Mutating a nanobody against a SPOR domain-containing protein

The nanobody covers a patch of strands, flanking helices and loops on its target, a SPOR domain-containing protein from a Peptococcaceae bacterium. None of these designs has been made or tested, and all structures and binding effects are computed.

Target sequence: MADWINGPCFYVSCVDGDKFVLLAGPFRTHQEALDLVDKAAKLACKLDRKAAFYSFGTVKMADGHKQGILNKYLGV

Starting nanobody: QVQLQESGGGLVQAGGSLRLSCVASGRTSRMLNVVWFRQAPGKERKFVAAIKDGDTDYAESVKGRFTISRDNAKNTVHLQMNSLKPEDTAVYYCHSVLSDDRLHYWGKGTQVTVSS

Co-folded model of the target and the binder:
Amino acid sequence: MADWINGPCFYVSCVDGDKFVLLAGPFRTHQEALDLVDKAAKLACKLDRKAAFYSFGTVKMADGHKQGILNKYLGV
Amino acid sequence: QVQLQESGGGLVQAGGSLRLSCVASGRTSRMLNVVWFRQAPGKERKFVAAIKDGDTDYAESVKGRFTISRDNAKNTVHLQMNSLKPEDTAVYYCHSVLSDDRLHYWGKGTQVTVSS
């Protein structure tokens, strides 16, 4: 998926220790990210057992030039 | 406006104890995973402890000395810090994601200073 967003956007994200990880996105609306948080969290936990303690949520970013690392698995 | 608020920091002698608290003021939304970090001057924030639904995880440097716990009725998480050492000196921050908006929130931090 190569759909970049120039400008504010949202991602499904987590905090891994002190680092911010972009799991899915970019999305133009917060609701799009919210709709995928639980699915992304379940997938992350299947791929990494330590992810159970990650703080899964959403984040607003200044731009959407990065692709979420789980986009392919989520069909986004 | 939702904020996380840490409290319970202060000055204590080595070997002493402090109990930190983290609350989500201004809203009744549940704090999901709650994580404590600390930051010493000139250093990056480092993981201390985490709690999710009663399961806990700790940094190796604090295992056996620190205990994280959760009071769901008060929407509060505590960090009990025993056997404190000068190297525990840092600003302690709590972090969580709230259940209703799934945004990430941090507190402003509470200073813990351990003198020898």

Residues are numbered sequentially along each chain, not by an antibody scheme. Each round is compared with the parent sequence, the best design so far.

Round 1. What does H to E at position 104, in the binder's CDR3, do?

Result: Predicted binding is far weaker. The histidine hydrogen-bonds to target S13 and lies against C14, F20 and S55, whereas the mutant cannot be placed reliably. This largely nonpolar, uncharged site may tolerate a carboxylate poorly.

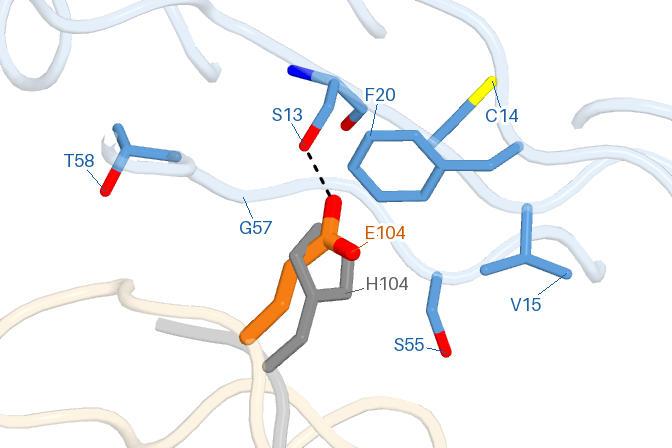
H to E at position 104, with the old side chain gray, the new one orange and target residues, including S13 and F20, blue. Throughout, dashed lines are the polar contacts of just the one model drawn; the discussion ignores those that don't recur across predictions.

Round 2. How do K to Y at position 52 and D to V at position 57, both in CDR2, fare?

Result: The pair is predicted to be harmful. In the parent sequence, K52 hydrogen-bonds to the backbone of target A52, and D57 rests on target F53. The mutant has no dependable modelled complex, and neither mutation can be blamed alone.

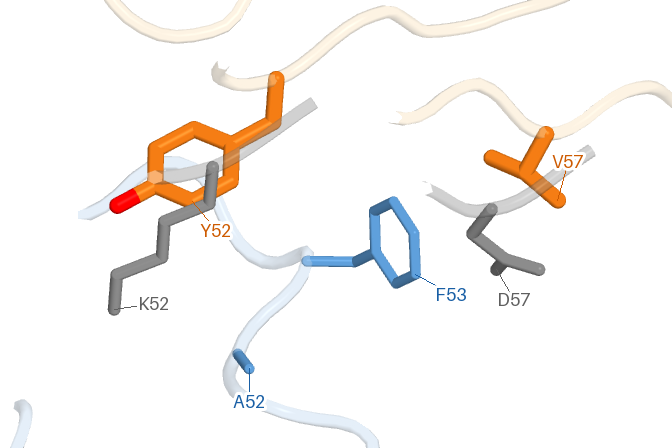
K to Y at position 52 and D to V at position 57, with target A52 and F53.

Round 3. What follows from D to G at position 55 in CDR2, with L to R at position 103 in CDR3?

Result: This design is predicted to bind more tightly and becomes the parent sequence. Glycine only grazes target F53, where aspartate packs, and arginine keeps leucine's contact with target H30 but not T58. Binder N33 also loses its hydrogen bond to the F53 backbone. These losses do not explain the gain, which could come from either mutation.

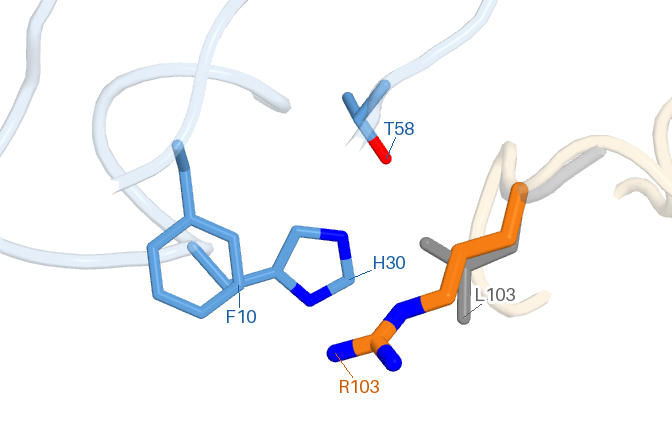
L to R at position 103, with target F10, H30 and T58.

Round 4. What is the effect of T to S at position 28, in CDR1?

Result: It is predicted to be neutral and is not kept. Neither residue touches the target consistently, which probably explains the indifference.

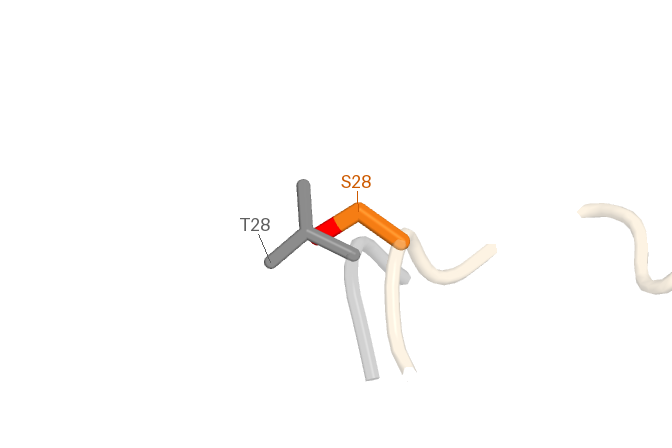
T to S at position 28, with no target residue close enough to draw.

Round 5. How does H to E at position 104 fare in the current parent sequence?

Result: It is again predicted to be strongly deleterious. Histidine here bonds to target S13 and contacts C14, V15 and F20, while the glutamate design finds no convincing placement.

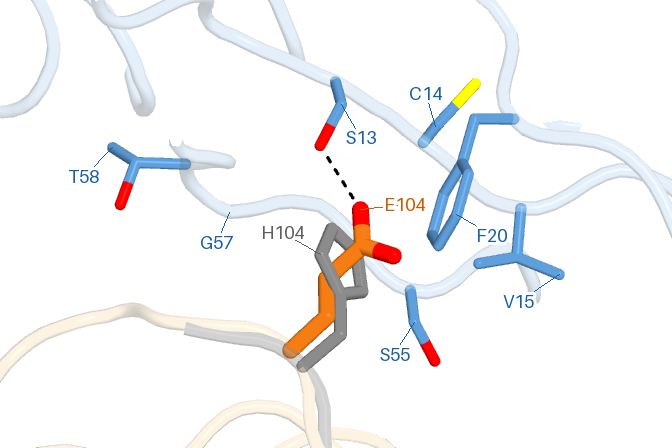
H to E at position 104, with target S13, C14, V15 and F20.

Round 6. What about G to T at position 55, with D to N at position 101 in CDR3?

Result: Predicted binding is weaker. Asparagine preserves the backbone hydrogen bonds to target H30 and T58. Threonine settles against target F53, while binder K52 loses its contact there. Competition for that ring is plausible, although the lost charge at 101 could also matter.

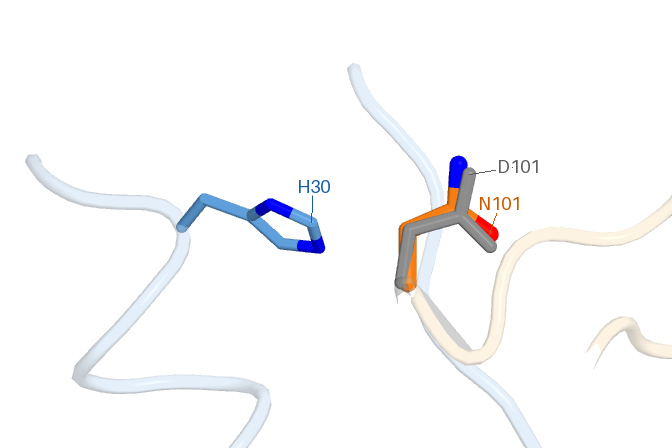
D to N at position 101, with target H30.

Round 7. What happens with H to D at position 104?

Result: The mutant is predicted to bind much more weakly. Histidine's fit against target S13, C14, V15 and F20 gives way to an uncertain arrangement. A shorter acid appears no more welcome than glutamate.

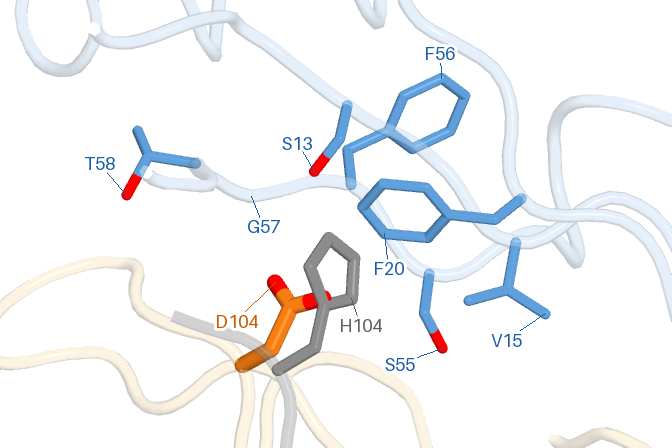
H to D at position 104, with target S13, V15 and F20.

Round 8. How does R to T at position 102, in CDR3, affect binding?

Result: It is predicted to be very harmful. Arginine lies along target L34 and V37, forms a salt bridge with D38 and bonds through its backbone to T58. The mutant cannot be positioned with confidence, perhaps because threonine lacks that reach and charge.

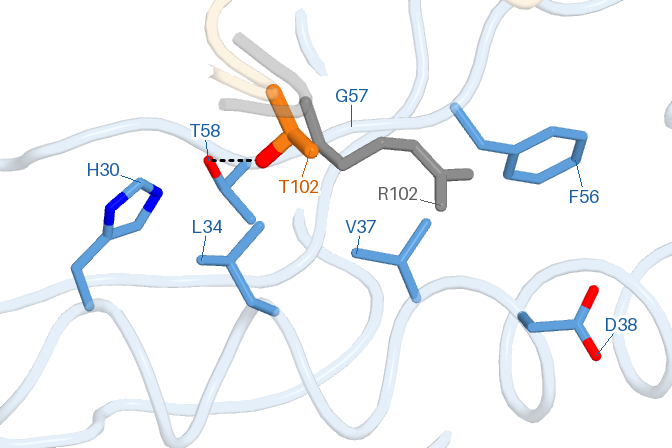
R to T at position 102, with target L34, V37, D38 and T58.

Round 9. What does V to L at position 35, in CDR1, bring?

Result: Predicted binding is stronger, and the mutation is carried forward. Valine only brushes target F53 and S55, while leucine also reaches lightly to V15. The longer hydrophobic side chain may fill a small gap.

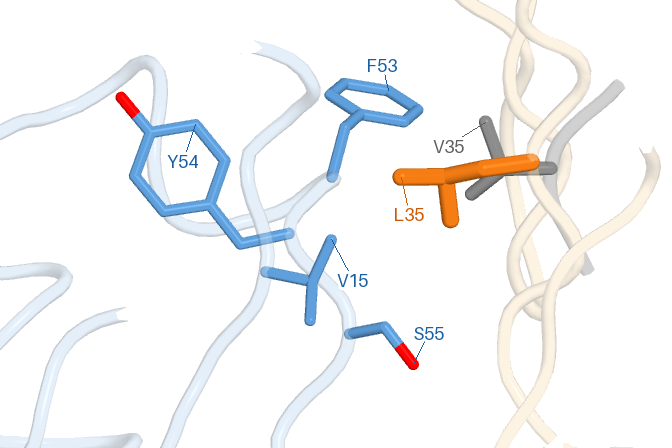
V to L at position 35, with target V15, F53 and S55.

Round 10. How do H to T at position 95 and D to L at position 101, both in CDR3, perform?

Result: Together they are predicted to be deleterious. Threonine loses histidine's hydrogen bond to target S55 and most of its contact with V15. Leucine adds packing against target H30, but binder R103 loses its hold on that residue. Either change could account for the decline.

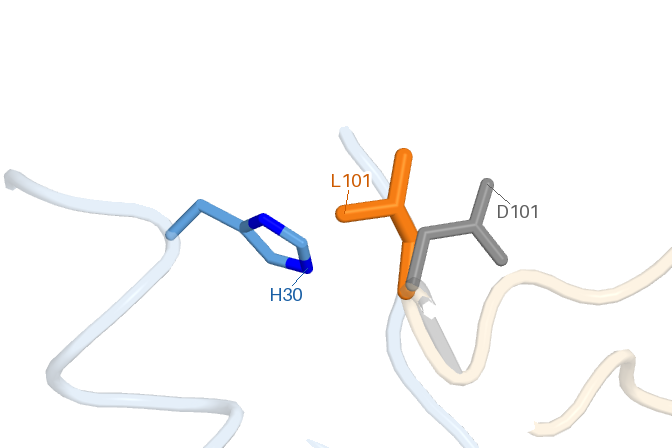
D to L at position 101, with target H30.

Round 11. What comes of G to Y at position 55?

Result: Predicted binding is much weaker. Tyrosine leans on target F53, which glycine hardly meets, but binder K52 stops packing against target A52 and F53, and binder R103 loses a hydrogen bond to target H30. As in round 6, a side chain here may displace K52.

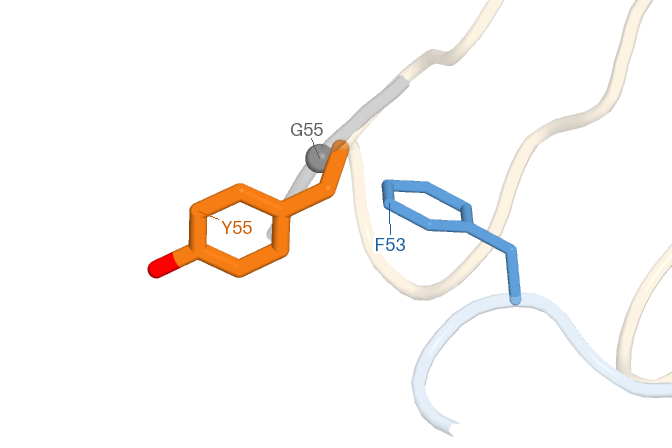
G to Y at position 55, with target F53.

Round 12. How does H to M at position 104 turn out?

Result: The design is predicted to bind far more weakly. Methionine packs broadly against target S13, C14, V15, F20, F56 and G57 and adds a backbone bond to T58, but lacks histidine's hydrogen bond to S13. Packing apparently cannot replace the polar ring.

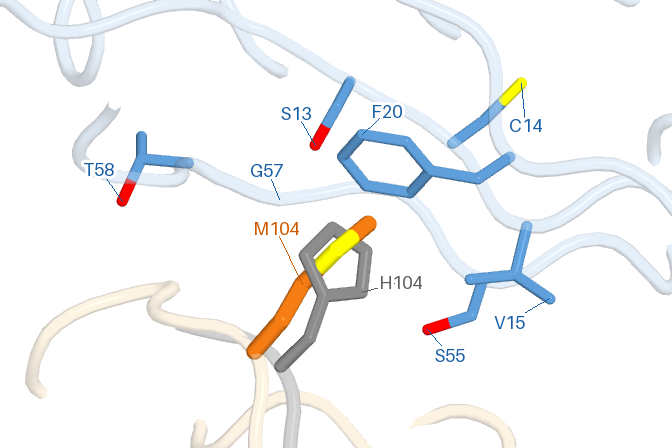
H to M at position 104, with target S13, C14, V15 and F20.

Round 13. What does N to T at position 33, in CDR1, do?

Result: It is predicted to be beneficial and joins the parent sequence. Threonine trades asparagine's hydrogen bonds to the target backbone at A52 and Y54 for packing against S55, which binder L35 now joins. Binder K52 swaps packing for a hydrogen bond at target A52, and binder D101 bonds to target T58, though binder H95 loses its bond to target S55. A snugger fit may outweigh the losses.

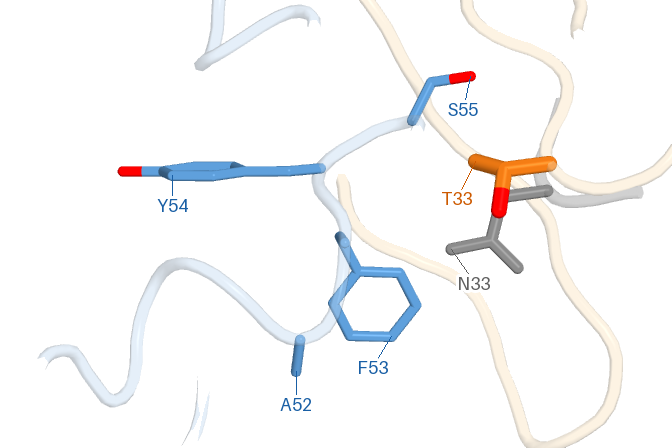
N to T at position 33, with target A52, Y54 and S55.

Round 14. What about T to W at position 33, with H to V at position 95?

Result: The combination is predicted to be highly deleterious. Tryptophan extends the contact from target S55 to Y54 and F56, while valine scarcely reaches target V15, histidine's partner. Binder V97 and R102 lose contact with target F56 and V37 respectively, although binder H104 gains bonds to target S55. Crowding at 33, a gap at 95 or both may be responsible.

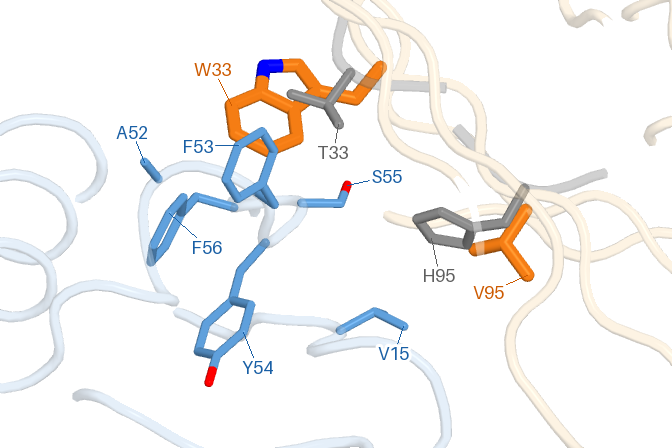
T to W at position 33 and H to V at position 95, with target V15, Y54, S55 and F56.

Round 15. How does A to R at position 50, in CDR2, fare?

Result: Predicted binding is far weaker. Arginine keeps alanine's contact with target F53 and adds a hydrogen bond to its backbone. However, binder L35, K52 and V97 lose packing against target S55, F53 and F56 respectively, suggesting that the bulk disturbs the surrounding fit.

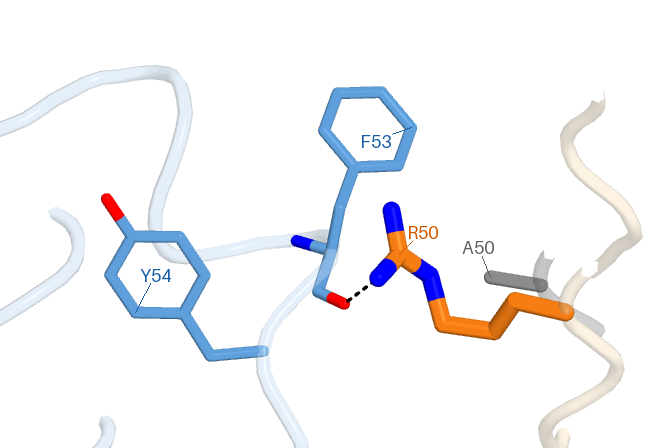
A to R at position 50, with target F53 and Y54.

Round 16. What does R to T at position 102 do in the present parent sequence?

Result: It is predicted to be very harmful here too. Threonine retains the contacts with target L34, V37 and T58 but not the salt bridge to D38, so that charge pair probably matters greatly.

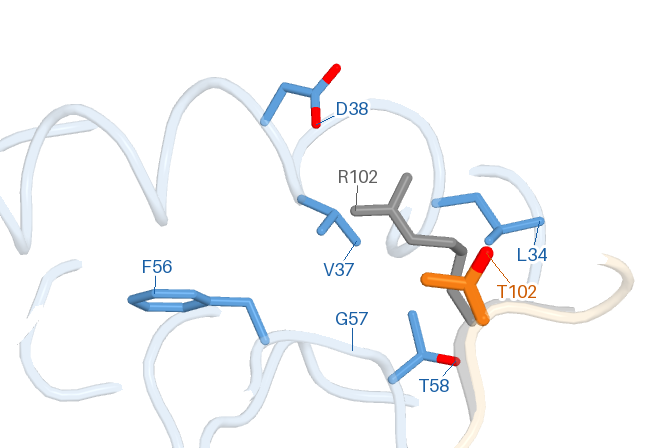
R to T at position 102, with target L34, V37, D38 and T58.

The best design overall comes from round 13. It carries N to T at position 33, V to L at position 35, D to G at position 55 and L to R at position 103. It is predicted to bind far more tightly than the start, with moderate confidence in the modelled interface.

Final nanobody: QVQLQESGGGLVQAGGSLRLSCVASGRTSRMLTVLWFRQAPGKERKFVAAIKDGGTDYAESVKGRFTISRDNAKNTVHLQMNSLKPEDTAVYYCHSVLSDDRRHYWGKGTQVTVSS

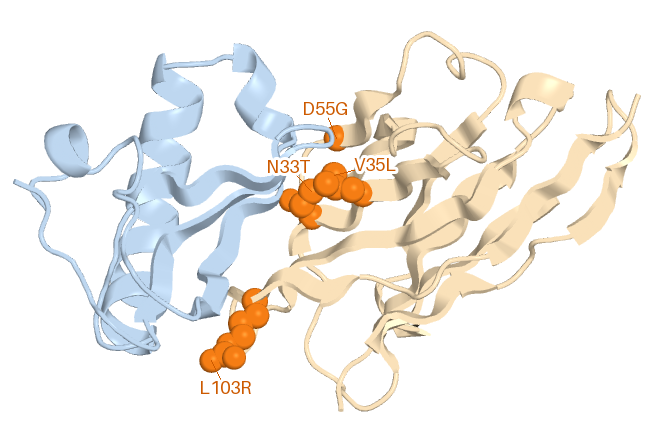
The final complex, with the target pale blue, the binder pale orange and side chains that differ from the start as orange spheres.

The predictions favor a binder anchored by CDR3. Position 104 calls for histidine, hydrogen-bonded to target S13 beside C14 and F20, rather than an acid or methionine. Position 102 calls for a long, positive side chain that crosses target L34 and V37 to reach D38. Binder H95, against target V15, also seems worth keeping, although it is changed only alongside other mutations.

Around this anchor, the predictions favor modest side chains: threonine at 33 and leucine at 35 against target S55, and alanine at 50 and glycine at 55 near target F53. Bulk at 50 or 55 is best avoided, since its new modelled contacts come with the loss of others.